Nanobody mutations against an HMA domain-containing protein

The target is an HMA domain-containing protein from a marine metagenome: MNQILYVFLLFSIAGCGIPETFLGSSNPNIYTEKIDLPTVQCSACQQTITEGLKELEGVQTTYVNLNEEKVLVKYDKTRITLGDLKQTIGKLGYQAGDAPADEEAYNNLPGCCKLPEDR

The starting nanobody, numbered sequentially along its chain: QVQLVESGGGLVQVGGSLRLSCVVSGSISSPSTMGWYRQAPGKRREMVADITSNGSAEYAGSVKGRFTISRDNAKKTSYLQMNNVKPEDTGVYYCRLFYSVSYWGQGTQVTVSS

This is the structural model for those sequences.
């Protein structure tokens, strides 16, 4: 009997991961992409990535989901590309999909932002 | 000062091939994105292809399977191999480098004739 309630709570948590600012766009030039962040570890990582992407022209909204290890980015595809987003995250010291992190930037991250084996 | 110089544009017959080159002068730091955009008369500039420093490439759907982007990081050069060209490929092709902001070349004309 408690398993149904447990599954219901887990389902609800997973469904609340995306802010409403990513819902619906009538502009055909506005894309939303999920980018894998396999090396993201903590809230400091989340803040660094969010602030770095927000400074780019063409980026409207970013949301880093630590549990999914992904960032959701809403952007104008006529001004910036997925490659640009990945390369920017790499410059911040984080792997982005198949794009590697810049090694020097990764090494300069706080300990909580590094993989457990590098701490 | 970053400058981009395109070459290789010109007239090409439908079904033919053309190779565009873009040489970047000045300092480039990795990671960066190199790419090609095009603009036909009366249309917006559109992305054709781009490639990351580690060689991950993306293409517009209209050119996928026909065009290939590559880069030589040591020569600071990107290449666009255009195969099986179509009339809709006609336009001005702009080289792009993205490193925090976009840098653009002056463009090179590609004209596909029947």
């Amino acid at each position: 009997m408690n398993q149904i309630l447990y599954v219901f709570l887990l389902f609800s948590i997973a469904g609340c991961g995306i802010p409403e600012t990513f819902l619906g766009s009538s502009n055909p030039n506005i894309y939303t992409e999920k980018i894998d962040l396999p090396t993201v570890q903590c809230s400091a990582c989340q803040q660094t990535i969010t602030e770095g992407l927000k400074e780019l022209e063409g980026v409207q909204t970013t949301y880093v989901n630590l549990n999914e290890e992904k960032v959701l980015v809403k952007y104008d595809k006529t001004r910036i590309t997925l490659g640009d987003l990945k390369q920017t995250i790499g410059k911040l010291g984080y792997q982005a999909g198949d794009a590697p992190a810049d090694e020097e930037a990764y090494n300069n991250l706080p300990g909580c932002c590094k993989l457990p084996e590098d701490r | 000062q970053v400058q981009l110089v395109e070459s290789g544009g010109g007239l090409v017959q439908v079904g033919g091939s053309l190779r565009l080159s873009c040489v970047v002068s000045g300092s480039i730091s990795s990671p960066s994105t190199m790419g090609w955009y095009r603009q036909a008369p009366g249309k917006r500039r559109e992305m054709v292809a781009d490639i990351t420093s580690n060689g991950s490439a993306e293409y517009a759907g209209s050119v996928k399977g026909r065009f290939t982007i590559s880069r030589d990081n040591a020569k600071k050069t990107s290449y666009l191999q255009m195969n099986n060209v179509k009339p809709e490929d006609t336009g001005v092709y702009y080289c792009r480098l993205f490193y925090s902001v976009s840098y653009w070349g002056q463009g090179t004309q590609v004209t596909v004739s029947s």

All structures and binding outcomes here are computed predictions, not experimental measurements.

1. Arg96→Tyr, in the binder's CDR3, is predicted to be severely damaging. The arginine forms a salt bridge with Asp84 on a target helix, whereas the mutant cannot be placed reliably on the target. Tyrosine is uncharged, so the likely cost is the loss of a positive partner for that carboxylate. The starting design remains the incumbent.

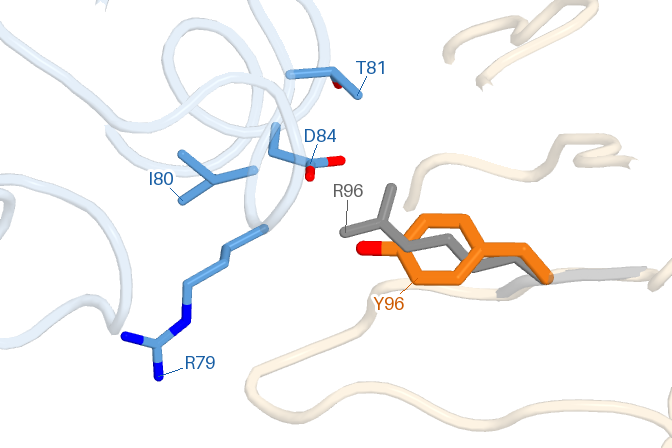
Arg96→Tyr overlaid on the earlier pose near target Ile80, Thr81 and Asp84, with the old side chain gray, the new one orange and target residues blue. The close-ups each come from a single predicted structure, whose polar contacts are dashed; the text goes by what most predictions agree on, which may be fewer bonds.

2. The CDR2 mutation Thr52→Val is computed to be unfavorable and is dropped. Threonine rests against target Gln87; with valine, the binding mode becomes uncertain. The two side chains are nearly the same shape, with a methyl replacing a hydroxyl, which suggests that polarity matters here even though threonine shows no hydrogen bond to the target.

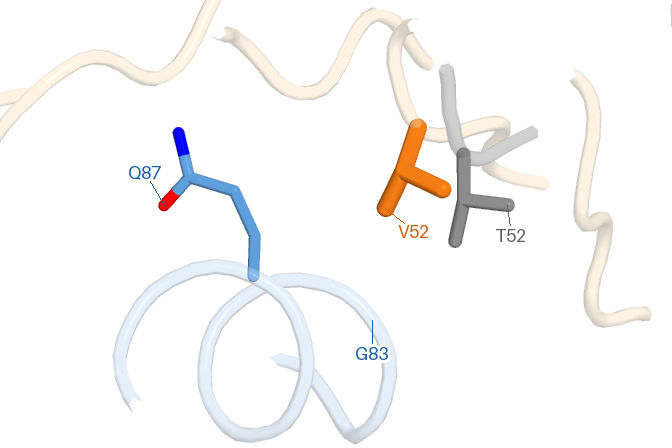
Thr52→Val beside target Gly83 and Gln87.

3. Ser32→Asp in CDR1 and Ser100→Leu in CDR3 are together predicted to be highly damaging, and neither is kept. Ser32 hydrogen-bonds through its backbone to target Gln87, and Ser100 hydrogen-bonds to target Lys91. The mutant has no dependable pose. Leucine cannot replace the serine hydroxyl, and aspartate adds a charge, but either change could be responsible.

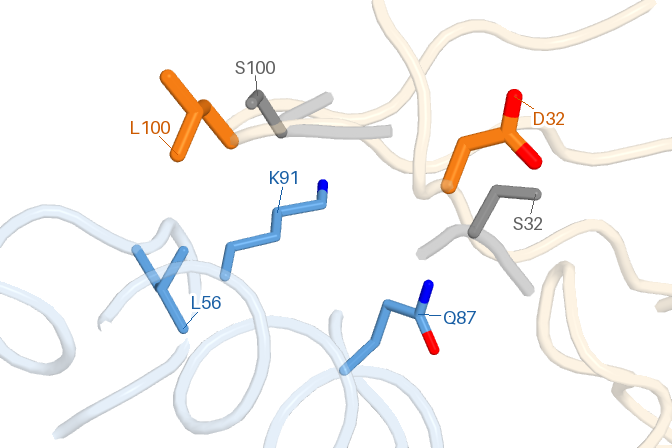
Ser32→Asp and Ser100→Leu with target Leu56, Gln87 and Lys91.

4. Pairing Ser32→Arg with Thr52→Gly is computed to be strongly unfavorable, and the incumbent stands. Both original residues touch target Gln87, one by a backbone hydrogen bond and the other by packing, and no convincing complex emerges without them. Arginine may crowd CDR1, or glycine may leave a gap and loosen CDR2.

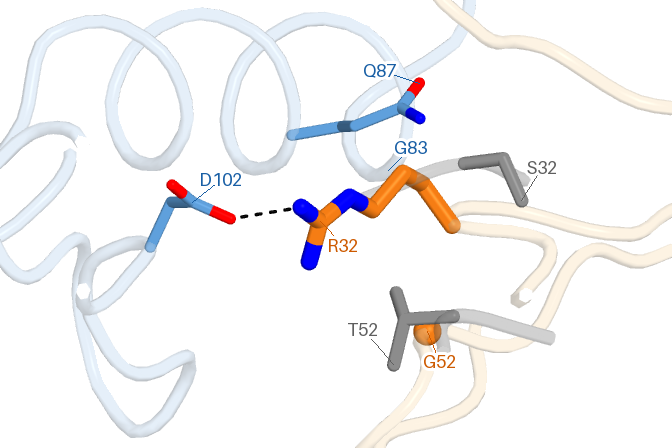
Ser32→Arg and Thr52→Gly near target Gly83, Gln87 and Asp102.

5. Glu58→Leu in CDR2, combined with Ser100→Val, is predicted to be damaging, so both are discarded. Glu58 only grazes target Leu82 and Gly83, while Ser100 has its hydrogen bond to target Lys91. The mutant's placement is unresolved. Both mutations trade a polar group for hydrocarbon, possibly a poor match for this largely polar surface, though their effects cannot be separated.

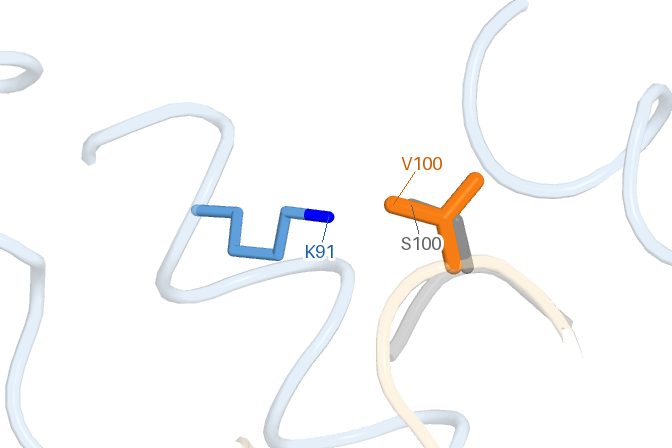
Ser100→Val beside target Lys91, overlaid on the earlier pose.

6. Tyr99→Asn, in CDR3, is predicted to be advantageous and gives a new incumbent. Tyrosine lies against target Lys91, which the smaller asparagine hardly reaches. Elsewhere, binder Ser53 now hydrogen-bonds to target Gln87 through the backbone in place of its earlier bond. These contacts do not readily explain the gain, but the aromatic ring appears dispensable.

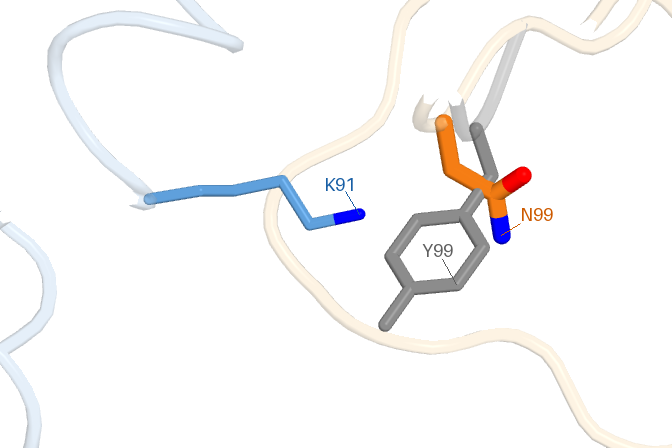
Tyr99→Asn next to target Lys91.

7. For Phe98→Lys with Asn99→Gln, both in CDR3, the computed effect is very unfavorable. Phe98 covers target Ile80 and Asp84, and Asn99 just brushes target Lys91; the mutant finds no well-defined position. Lysine might seem a good partner for the aspartate, but it removes a broad nonpolar surface and adds charge near binder Arg96. That is a plausible cause, although the longer glutamine may contribute. The incumbent keeps Phe98 and Asn99.

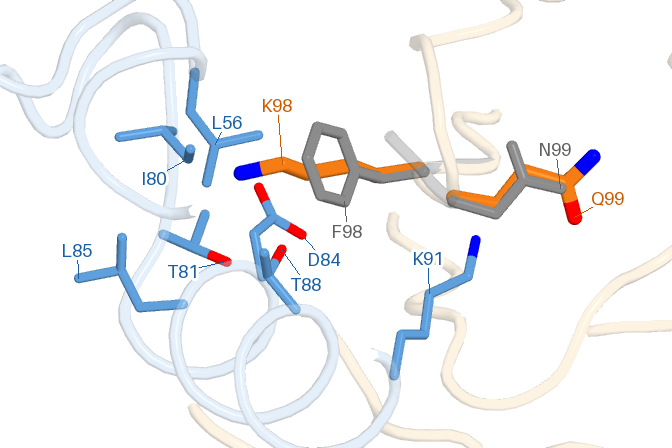
Phe98→Lys and Asn99→Gln overlaid on the earlier pose, with target Ile80, Asp84, Thr88 and Lys91.

8. In CDR1, Pro31→Leu is computed to be favorable and is carried forward. Proline contacts target Gln87 and Lys91, whereas leucine lies against Gly90 and Lys91 on the helix and reaches Asp102 in a target loop. Glycine leaves the helix surface open, and leucine probably fills that space while covering the aliphatic stem of the lysine. Binder Ser53 also recovers its original hydrogen bond to target Gln87, and binder Asn99 gains one to target Lys91.

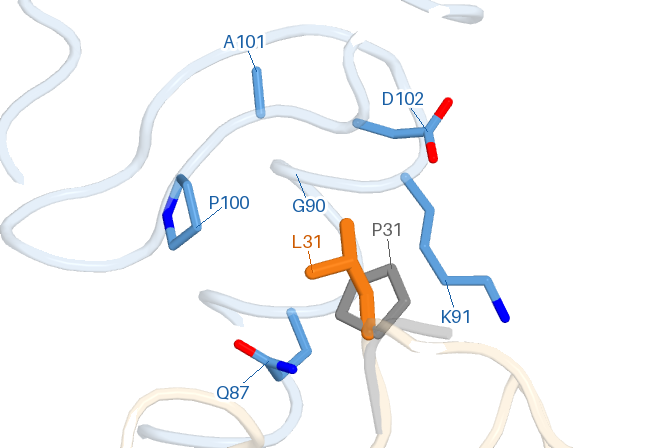
Pro31→Leu among target Gln87, Gly90, Lys91 and Asp102.

9. Next door, Ser32→Asn is predicted to be advantageous and joins the incumbent. The backbone hydrogen bond to target Gln87 is the same before and after. What changes is the neighboring binder Thr33, which gains a hydrogen bond to the backbone of target Asp84. The benefit may therefore be indirect, with a modest, neutral side chain helping CDR1 settle against the helix.

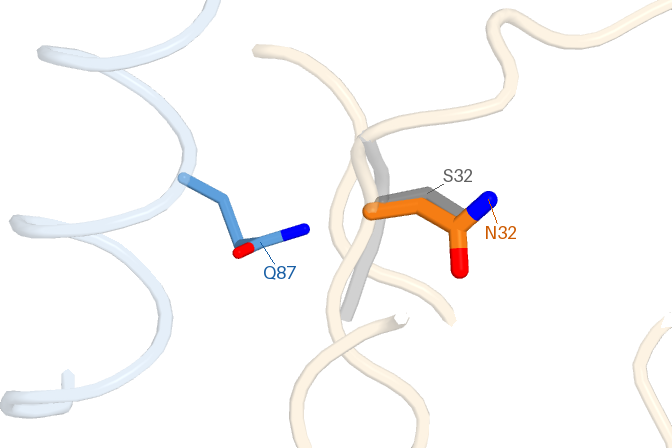
Ser32→Asn beside target Gln87.

10. The CDR2 pair Thr52→Gln and Ser56→Asp is predicted to be severely damaging and is not adopted. In the incumbent, Thr52 sits against target Gly83 and Gln87, and Ser56 lightly touches target Lys86 and Asp98. The mutant has no trustworthy binding mode. The new aspartate could be repelled by target Asp98, or glutamine could fit poorly; this mutant alone cannot tell us which.

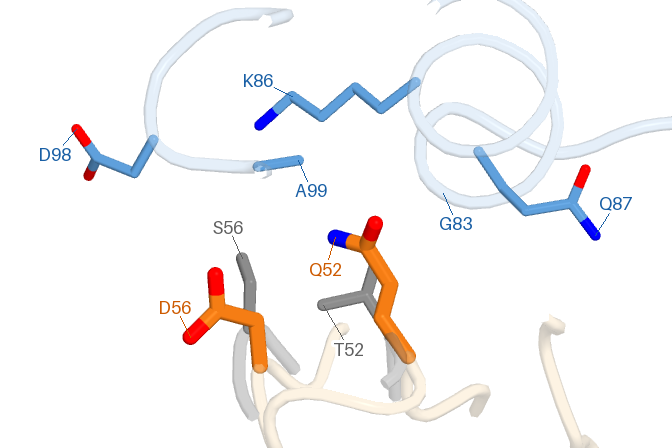
Thr52→Gln and Ser56→Asp with target Gly83, Lys86, Gln87 and Asp98.

11. Taken by itself, Thr52→Gln is computed to be strongly unfavorable, leaving the incumbent unchanged. Glutamine keeps threonine's contact with target Gly83 but loses the one with Gln87. CDR1 suffers too: Leu31 leaves target Gly90, and Thr33 loses its hydrogen bonds to the backbone of target Gly83 and Asp84. In this background the longer side chain seems to disturb how the binder sits on the helix, so the previous result need not be due to the aspartate.

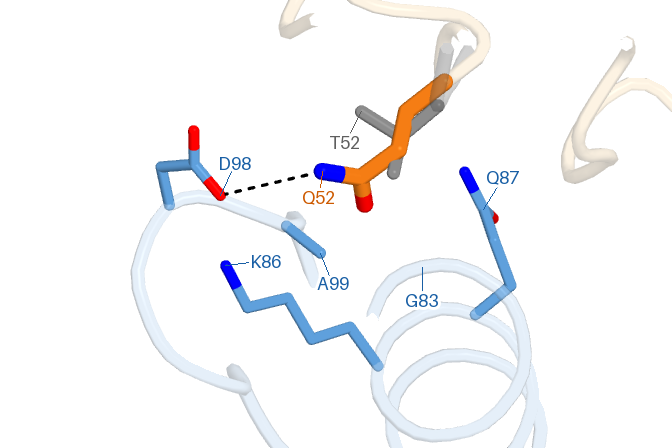
Thr52→Gln near target Gly83, Lys86 and Gln87.

12. Asp50→Ser and Ser56→Gly, both in CDR2, are jointly predicted to be very damaging and are set aside. Asp50 packs against and hydrogen-bonds to target Thr81, despite lying near the like charge of target Asp84, while Ser56 skims target Lys86 and Asp98. No clear pose survives the changes. Any relief of repulsion may be outweighed by losing the Thr81 contact, or by the flexibility that glycine introduces.

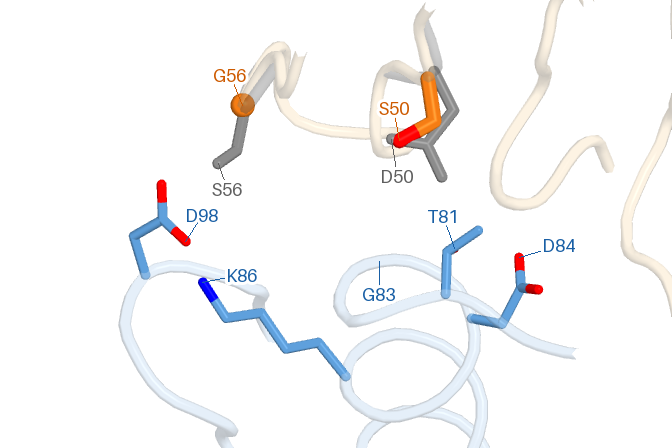
Asp50→Ser and Ser56→Gly overlaid on the earlier pose, with target Thr81, Asp84, Lys86 and Asp98.

13. With Thr33→Arg in CDR1, the computed outcome is highly unfavorable, and threonine stays. It hydrogen-bonds to the side chain of target Asp84 and to the backbone of Gly83 and Asp84, while the arginine mutant cannot be docked with any certainty. A residue this close to the helix backbone probably has no room to grow, however attractive the complementary charge looks.

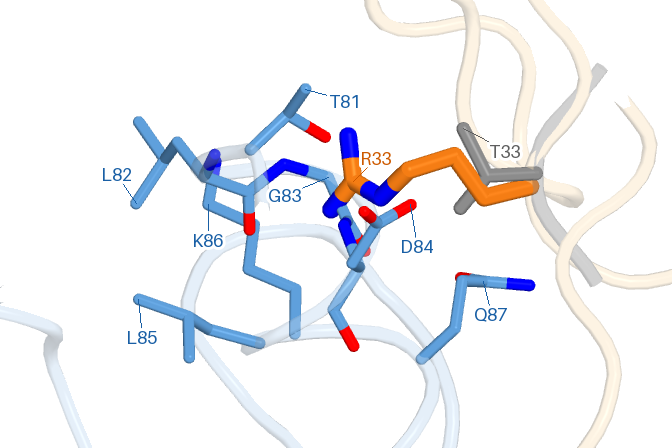
Thr33→Arg overlaid on the earlier pose near target Gly83, Asp84 and Gln87.

14. The charge reversal Arg96→Glu is predicted to be severely damaging and is rejected. The salt bridge to target Asp84 gives way to an ill-defined complex. Glutamate would bring another carboxylate to an aspartate that already has binder Asp50 nearby. Together with the tyrosine mutant, this points to a need for positive charge at binder position 96.

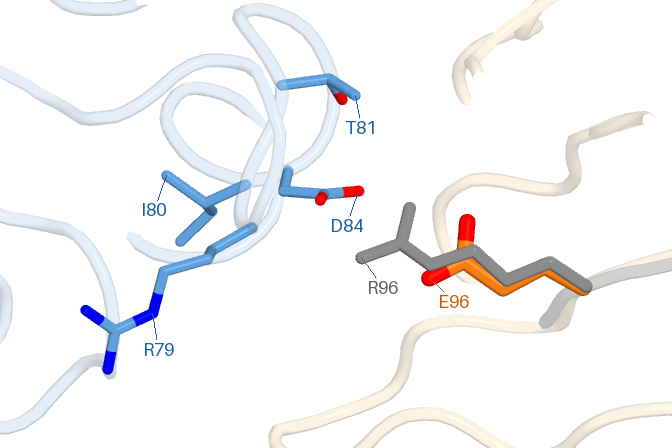
Arg96→Glu overlaid on the earlier pose, with target Ile80, Thr81 and Asp84.

15. Ser29→Asp plus Asn32→Arg, both in CDR1, is computed to be very unfavorable, and the incumbent holds. Ser29 makes only glancing contact with target Lys91, and Asn32 supplies the backbone hydrogen bond to target Gln87. The mutant's orientation is uncertain. Every mutant with a charge at binder position 32 has fared badly so far, but each carries a second mutation, so the pattern is only suggestive.

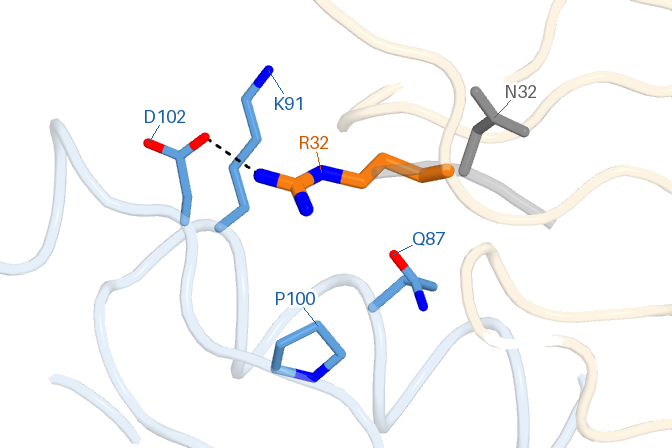
Asn32→Arg with target Gln87, Lys91 and Asp102.

16. Combining Ser53→Thr in CDR2 with Ser100→Gly is predicted to be advantageous, and both enter the incumbent. Threonine preserves the hydrogen bond to target Gln87. Glycine gives up serine's bond to target Lys91 and only grazes that residue and target Leu56, while binder Asn99 switches to a backbone hydrogen bond with the lysine. Glycine may let CDR3 adjust, or threonine may steady CDR2. Either way, the hydroxyl of binder Ser100 is not essential here.

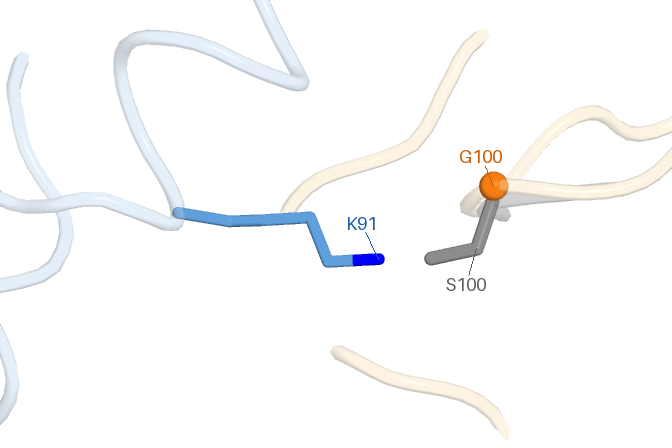
Ser100→Gly beside target Lys91.

17. Thr52→Gln, now accompanied by Val101→Thr in CDR3, is computed to be favorable, and both are retained. Glutamine keeps threonine's packing against target Gly83 and Gln87 and extends it to Lys86, while binder Ser56 gains a hydrogen bond to target Asp98. Neither valine nor threonine at binder position 101 touches the target consistently. The contrast with mutant 11 could arise from Thr101, from the newly acquired Thr53 and Gly100, or from their combination, so glutamine cannot take the credit alone.

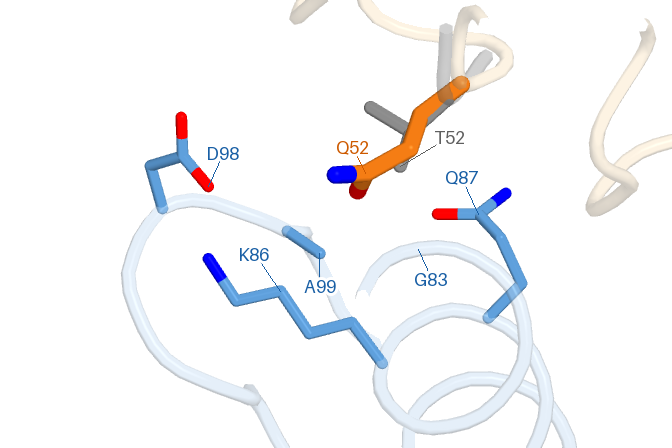
Thr52→Gln with target Gly83, Lys86, Gln87 and Asp98.

This last incumbent is the best design of the run, with a confidently modelled interface and much better predicted binding than the start. It carries Pro31→Leu, Ser32→Asn, Thr52→Gln, Ser53→Thr, Tyr99→Asn, Ser100→Gly and Val101→Thr.

Its sequence is: QVQLVESGGGLVQVGGSLRLSCVVSGSISSLNTMGWYRQAPGKRREMVADIQTNGSAEYAGSVKGRFTISRDNAKKTSYLQMNNVKPEDTGVYYCRLFNGTSYWGQGTQVTVSS

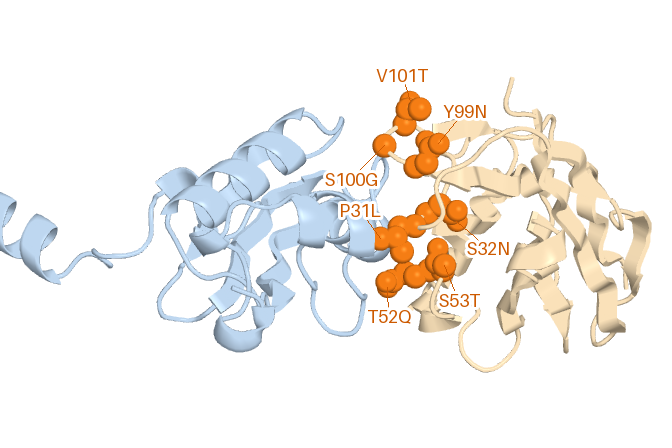
The whole final complex, with the target pale blue, the binder pale orange and side chains that differ from the start as orange spheres.

Against this target, the predictions favor a mostly polar fit along the helix bearing Asp84, Gln87 and Lys91. Target Asp84 calls for arginine at binder position 96, which finally also hydrogen-bonds to the backbone of target Arg79, and for a compact hydroxyl-bearing residue at binder position 33. Target Gln87 takes hydrogen bonds from the backbone of binder Asn32 and from serine or threonine at binder position 53. Near target Lys91, the favored combination is binder Asn99, bonding through the backbone, followed by glycine.

Nonpolar bulk is favored locally, with binder Leu31 over target Gly90 and Lys91, and binder Phe98 over target Ile80 and Asp84. In CDR2, the best model keeps Asp50 bonded to target Thr81, Asn54 and Ser56 to target Asp98, and Glu58 to the backbone of target Gly83. Binder position 52 appears to prefer a polar residue, with glutamine suitable only in some backgrounds.

The predictions argue against removing the binder's positive charge at 96, or placing arginine at 33 or valine at 52. More tentatively, since these appear only in double mutants, they discourage charge at binder positions 32 and 98, branched hydrophobic residues at 100, and trimming Asp50 or Ser56.